Designing a minibinder against a Cellulomonas carboxypeptidase regulatory-like domain-containing protein

Target sequence: MNEWPDVLDERILAGLRAGFDETDPPPPVLDQLVVLALGASQLDAEVARLVEDATVAPGARASSRVRTLRFEAEALTVLLSVAEGPSGARRVDGWLLPGRAAEVELQLPEGALVVGADASGRFVLEEVPAGAVRLVVRTPDGVVVTSAVEL

Starting binder sequence: SFRILLRLVRIGLMVFREYRRKSRDSGEDFSERIESGNLTIDVEREGNTITITVTYDDEDEEVTITFIFTESEDGRWAVDVEYDDDDEFDEFFQ

Folding the sequences together gives this model.
């Protein structure tokens, strides 16, 4: 180990202190993902971690891409099917497994969309903007939050 | 203490950006530790996951925050964050 670890770390720390105070652009999607993920730790909730994220390219020219995400916790699994429409907004079809009625909140960097899952666990969110999201599923038994992901 | 935690979040993000590049260049798993005064940073890659643990040892408290970044096949990332002191965040996110 070098005798210069403090100097290296000080350069890293100085760069980090300067980085977020600079002008202009909206935060990178990564920053938004981290902020949403921090919110999960505040909910006293079980975390459903992303375990599968696969995109099925359609046949060449007629259909939107379909992306399937699966989040797993002990209490339940959350499945999403995400399709991009012509405008760029996403339609999100979701399923809770095992099926049950619940409140589903899709959190965005600015605001949230709230829908209900029916008794079979199905929910639909339309016109979801591209970008960072996180789901919060509230049942009488507790709260499950997903990883923050980019749609 | 909330300001310290927000600085730890900034540190985690910048460390991730640096080590994401290292991860793409080498393709191999790794584990590294950076220590500077009261700050300890552990970075570990295992498969498609980069885990960054930032520990700050204050005179009155020790604050640890863990970031888990998971890469999807299309190059997008999922993020989970864990830490020891949930009570301090409740006031921040009200």
């Amino acid at each position: 180990m070098n005798e210069w670890p403090d100097v290296l770390d000080e350069r890293i720390l100085a760069g980090l202190r300067a980085g977020f105070d600079e002008t202009d652009p909206p935060p990178p999607v990564l920053d938004q993902l981290v902020v949403l993920a921090l919110g999960a730790s505040q909910l006293d909730a079980e975390v459903a971690r992303l375990v599968e994220d696969a995109t099925v390219a359609p046949g060449a020219r007629a259909s939107s891409r379909v992306r399937t995400l699966r989040f797993e916790a002990e209490a339940l699994t959350v499945l999403l099917s995400v399709a991009e429409g012509p405008s760029g907004a996403r339609r999100v079809d979701g399923w809770l497994l095992p099926g049950r009625a619940a409140e589903v909140e899709l959190q965005l960097p600015e605001g949230a969309l709230v829908v209900g899952a029916d008794a079979s666990g199905r929910f639909v969110l339309e016109e979801v903007p591209a970008g960072a999201v996180r789901l919060v599923v509230r049942t009488p038994d507790g709260v499950v939050v997903t990883s923050a992901v980019e749609l | 203490s909330f300001r310290i935690l927000l600085r730890l979040v900034r540190i985690g993000l910048m460390v991730f950006r640096e080590y994401r590049r290292k991860s793409r260049d080498s393709g191999e798993d790794f584990s590294e530790r950076i220590e500077s005064g009261n700050l300890t940073i552990d970075v570990e890659r295992e498969g498609n996951t980069i885990t960054i643990t930032v520990t700050y040892d204050d005179e009155d408290e020790e604050v640890t925050i863990t970031f888990i970044f998971t890469e999807s096949e299309d190059g997008r990332w999922a993020v989970d964050v864990e830490y020891d002191d949930d009570d301090e965040f409740d006031e921040f996110f009200q």

The site has a helical part, including target L30, D31, V34 and L38, and a strand part, including target R49, L50, D53 and A148. The 94-residue binder meets it mainly through its first helix and its fourth and fifth strands. All structures and outcomes here are computed, and none has been confirmed by experiment. Each design is built on the current lead, the best so far, and its substitutions carry forward only if it improves on that lead.

1. What happens when the binder takes R17I in its first helix and F69V in its fourth strand? Predicted binding is reduced. I17 lies against target F20, P26 and L30 but gives up the arginine's salt bridge with target D31. The smaller V69 loses the phenylalanine's hold on target L30 and V34. Either loss could be responsible.

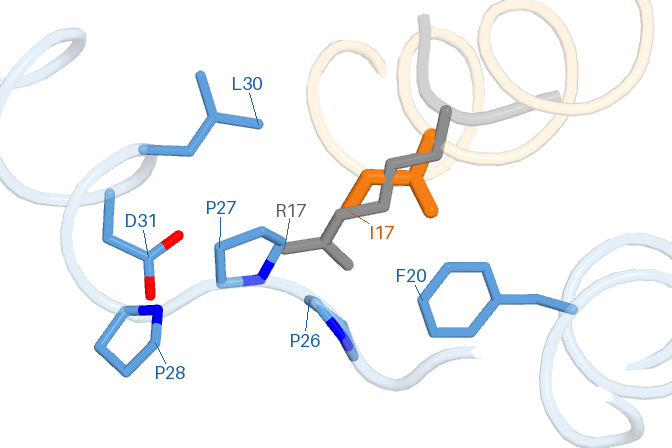
Binder R17I near target F20, P26, L30 and D31, with the old side chain gray, the new one orange and target residues blue. Each close-up shows one of several predicted models, with close polar atoms joined by dashes; a bond that most other predictions lack is treated as absent in the text.

2. How does the binder fare with R10E and F16Q, both in the helix? It is predicted to bind more weakly. Neither side chain at position 10 makes a lasting contact. F16 rested on target L30, which the polar Q16 only grazes, and binder L13 also leaves that leucine. Lost hydrophobic packing may outweigh the new hydrogen bonds from binder W77 to target E150.

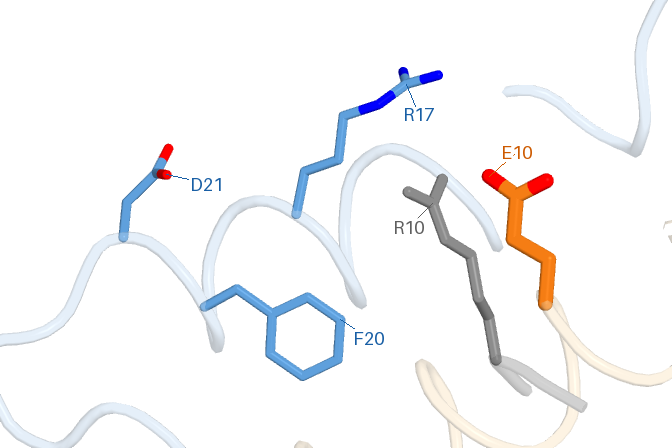
Binder R10E near target R17, F20 and D21.

3. What about L13Y in the helix with E82T in the fifth strand? The pair is predicted to be deleterious. Y13 keeps the leucine's contacts with target L30, D31 and V34 and adds a hydrogen bond to D31. However, T82 drops the salt bridge with target R49, the binder shifts position, and its R17 no longer pairs with target D31. An added hydrogen bond can come with losses elsewhere.

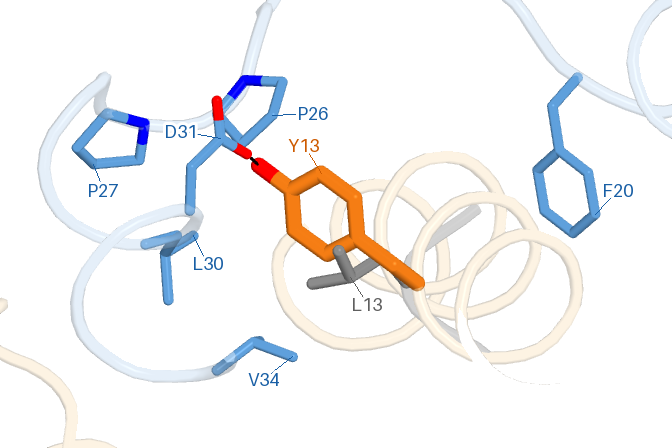
Binder L13Y near target L30, D31 and V34.

4. What do L39Y and I68F, in the second and fourth strands, do? Predicted binding is essentially unchanged. Y39 reaches target L8, where the leucine had no regular partner, and F68 settles against target R49, which the isoleucine only brushed. More contact does not always mean a predicted gain, and the starting design remains the current lead.

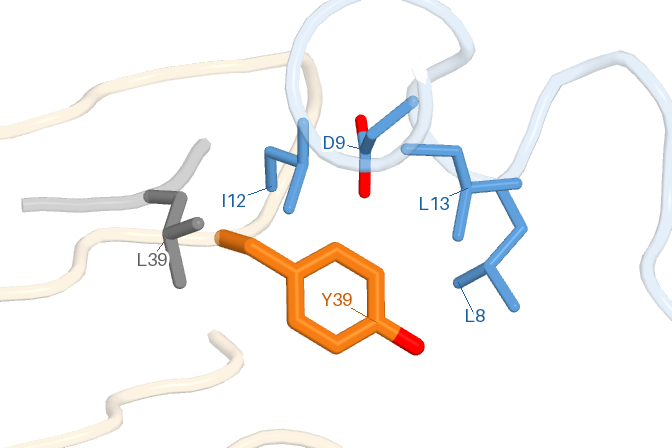
Binder L39Y near target L8, D9 and I12.

5. How do R76Q and V81P, both in the fifth strand, affect the complex? They are computed to be strongly unfavorable, and the binder cannot be placed reliably. R76 had lain against target R67 and E150, and V81 against target A37 and L38. Proline lacks a backbone amide hydrogen and often disrupts strands, which is a plausible cause, though losing the arginine may matter too.

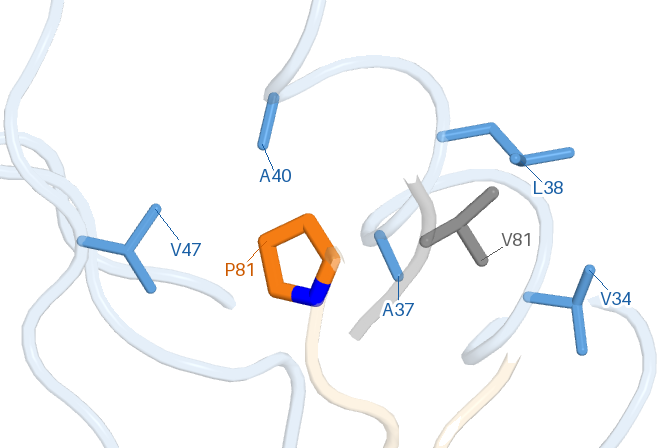
Binder V81P near target V34, A37 and L38.

6. What follows from E35D in the first strand and A78G in the fifth? This design is predicted to bind more weakly. The shorter D35 loses a marginal contact with target D9. A78 sat against target L50, whereas glycine only skims target L50, A148 and V149. The alanine's methyl group may be useful packing, and glycine also tends to loosen a strand.

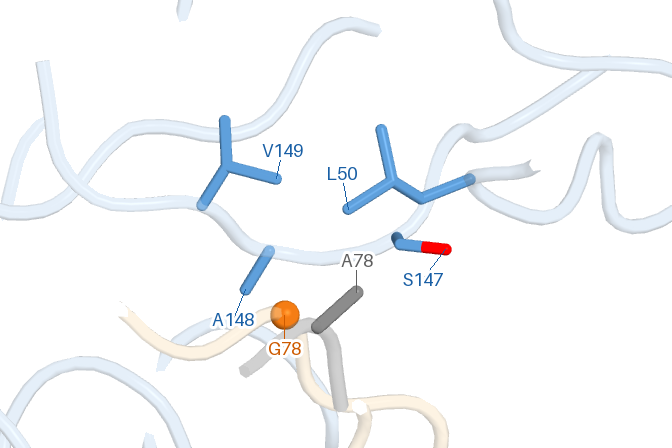
Binder A78G near target L50, A148 and V149.

7. And R76V with Y83F, both in the fifth strand? Predicted binding is greatly reduced, with no dependable arrangement of the complex. Y83 made only glancing contact with target S41, and phenylalanine removes just its hydroxyl. R76 has now been replaced in two such designs, which suggests that it matters despite lying near the like-charged target R67 and R90.

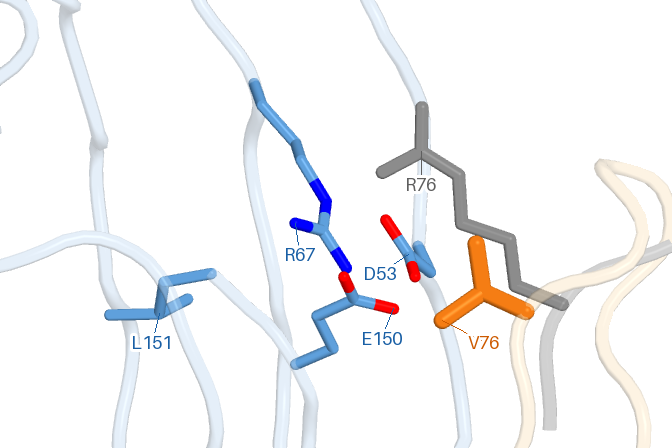
Binder R76V near target D53, R67 and E150.

8. What is the effect of L13H in the helix and I34T in the first strand? The combination is computed to be unfavorable. H13 hydrogen-bonds to target D31 and still meets V34, but no longer reaches L30. T34 loses a faint contact with target I12, and binder F67 comes away from target V34. As with tyrosine, a hydrogen bond from position 13 does not ensure a gain.

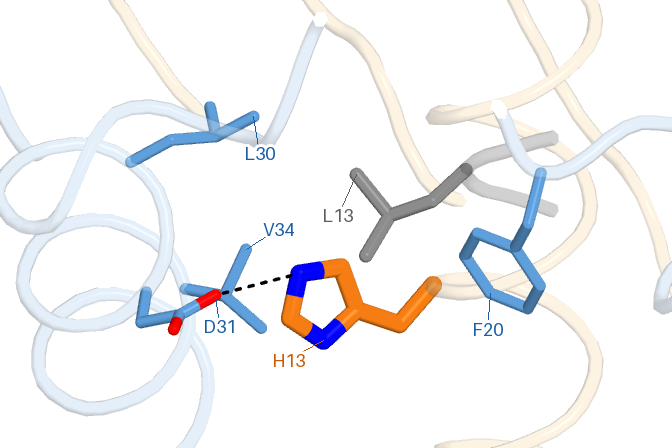
Binder L13H near target L30, D31 and V34.

9. How does the interface respond to S36K in the first strand and A78Y in the fifth? They are predicted to be highly deleterious, leaving the binder's position uncertain. S36 had touched target D9, and A78 target L50. A tyrosine ring may be too large for the alanine's space, but without a trustworthy structure this remains a guess.

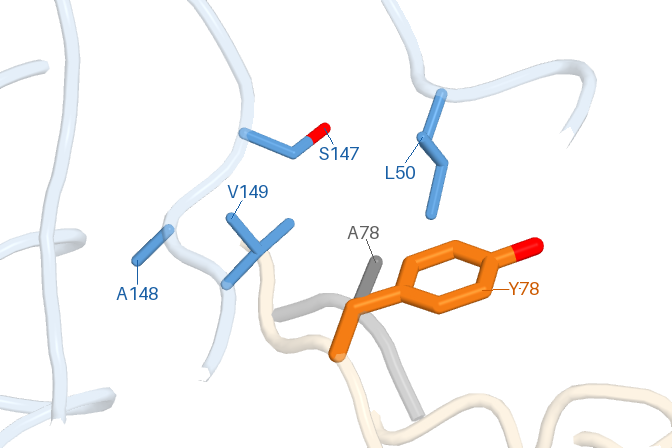
Binder A78Y near target L50, S147, A148 and V149.

10. What comes of L6R and L13E, both in the helix? Predicted binding is improved, so both carry forward in the new current lead. Position 6 has no consistent partner before or after. E13 stays against target D31 and V34, while binder R17 takes over the contact with target L30. Glutamate beside the negative D31 would ordinarily be repelled, so the contacts do not readily explain the gain.

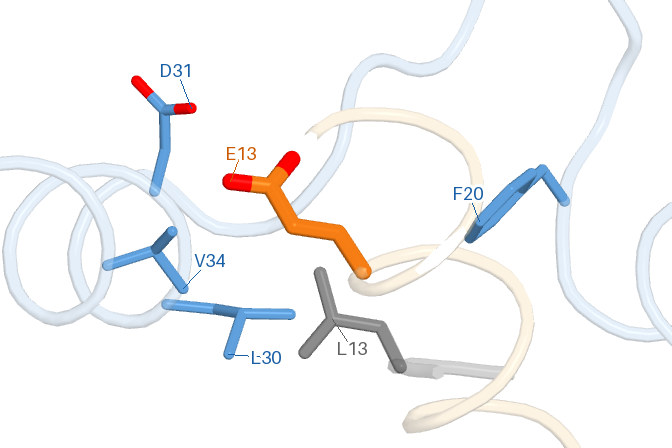
Binder L13E near target L30, D31 and V34.

11. What if L39Y in the second strand is paired with A78S in the fifth? The design is predicted to bind much more weakly. Position 39 stays clear of the target with either residue, while S78 touches target V149 instead of L50. Since L39Y was part of a neutral pair earlier, the polar serine is the likelier cause.

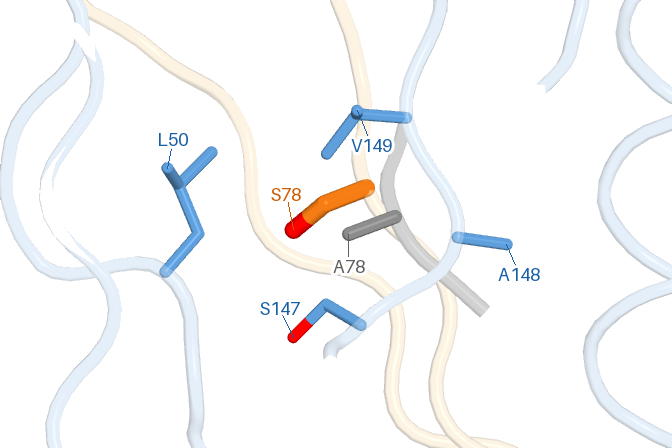
Binder A78S near target L50 and V149.

12. How do R3L in the helix and V79L in the fifth strand fare? Together they are predicted to be deleterious. Position 3 remains outside the interface. Like the valine, L79 nestles against target L33, V34 and A37 and hydrogen-bonds, backbone to backbone, with target A148. These contacts do not account for the decline, though valine generally suits a strand better than leucine.

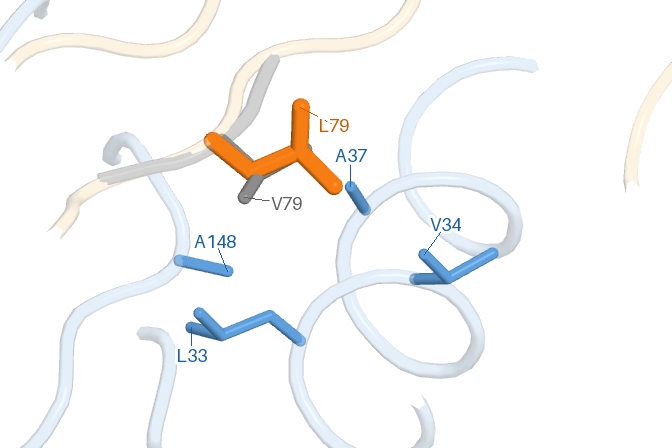
Binder V79L near target L33, V34, A37 and A148.

13. What about I11Y in the helix and D80L in the fifth strand? Predicted binding is sharply reduced. Neither residue at position 11 engages the target consistently. D80 formed a salt bridge with target R49 and a hydrogen bond to target S147. Leucine touches both, along with target V47, but can make neither bond, so this spot probably calls for a polar, acidic side chain.

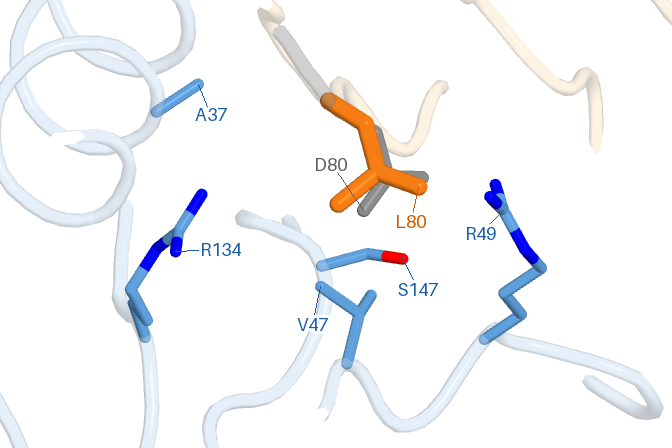
Binder D80L near target V47, R49 and S147.

14. What do V9I and R17W, both in the helix, bring? The binder is predicted to bind much more tightly, and this design becomes the current lead. I9 keeps the valine's contact with target L38. R17 lay against target F20, P26, P27 and L30, whereas W17 lies along the loop from target D24 to P27, hydrogen-bonding to D24 and to the backbone of D24 and P25. Binder D74 also gains hydrogen bonds to target T55. Tryptophan offers a flat ring suited to prolines and a hydrogen-bond donor, both absent from the earlier isoleucine. It is the likelier contributor, though neither substitution is tested alone.

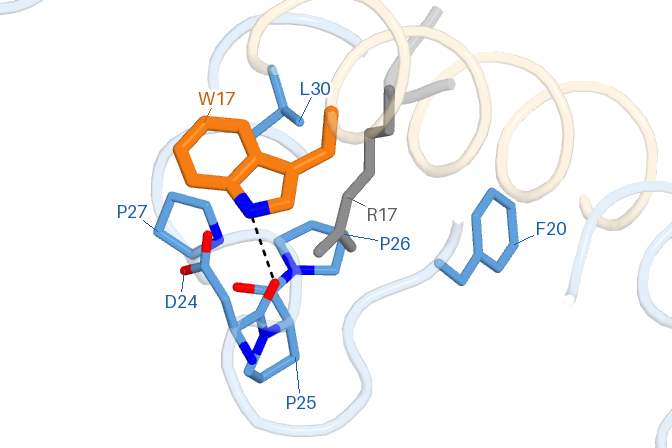
Binder R17W near target D24, P25, P26 and P27.

15. How does the design respond to R76Y and V79L in the fifth strand? They are computed to be very unfavorable. In the current lead, R76 forms a salt bridge with target D53 and a hydrogen bond to target T55. Tyrosine keeps only the contact with target R67, while L79 again reproduces the valine's contacts. Binder R6 also loses a salt bridge it now makes with target D31. Removing R76 probably accounts for much of the drop, although V79L may share in it.

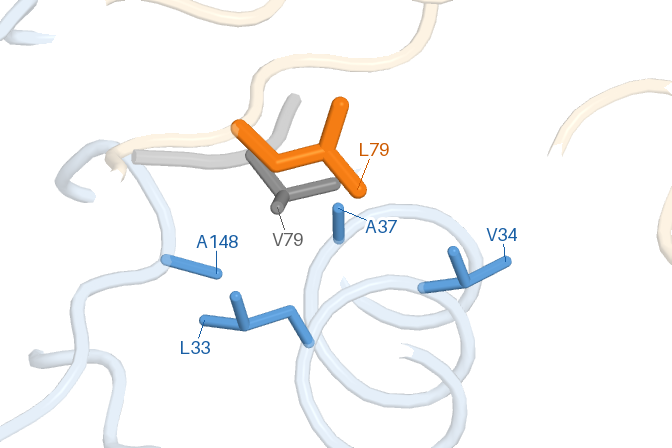
Binder V79L near target L33, V34, A37 and A148.

16. What happens with E13R in the helix and A78T in the fifth strand? Predicted binding is greatly reduced. R13 replaces the glutamate's like-charge encounter with a salt bridge to target D31, but leaves target V34. Binder R6 loses its own bridge to D31, perhaps through competition between the arginines. T78 touches target L50 and V149, and its extra bulk may fit the alanine's space poorly.

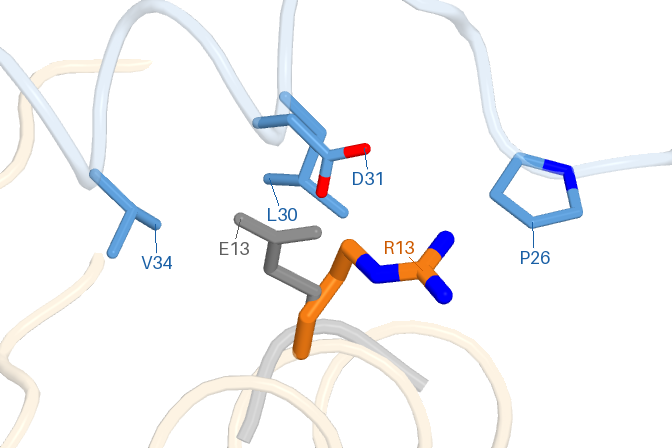
Binder E13R near target L30, D31 and V34.

The best design overall is design 14, which carries L6R, V9I, L13E and R17W. It is predicted to bind much more tightly than the start, and its interface is modelled with confidence.

Final binder sequence: SFRILRRLIRIGEMVFWEYRRKSRDSGEDFSERIESGNLTIDVEREGNTITITVTYDDEDEEVTITFIFTESEDGRWAVDVEYDDDDEFDEFFQ

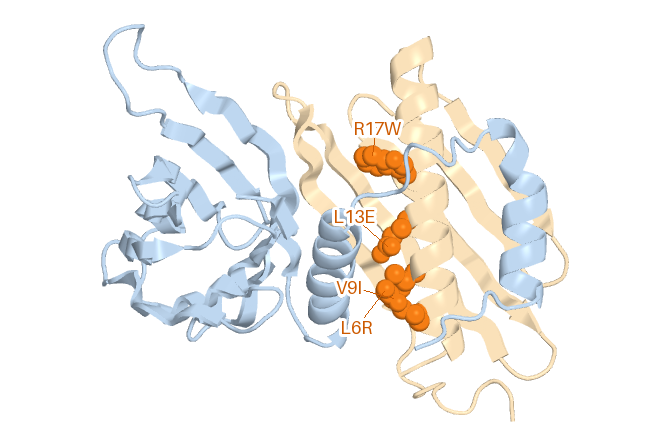
The whole final complex, with the target pale blue, the binder pale orange and side chains that differ from the start as orange spheres.

The predictions favor a binder that covers the target's hydrophobic helical surface, with binder I9, F16, F67, F69, V79 and V81 spread over target L30, L33, V34, A37 and L38. They also favor tryptophan at binder position 17 against the target's proline-rich loop. Near target D31, the preferred combination is binder R6 with E13, although the glutamate's role is unclear.

Along the fifth strand, the predictions favor arginine at 76 for target D53 and T55, a small nonpolar alanine at 78 against target L50, and valine at 79, where the backbone pairs with target A148. Acidic residues at binder positions 80 and 82 complement target R49. Because every substitution comes with a partner, these preferences are inferences. The changes to avoid appear to be replacing binder R76, A78 or D80, putting proline in this strand, removing the aromatic rings at 16 and 69, and placing tyrosine, histidine or arginine at 13 simply to bond with target D31.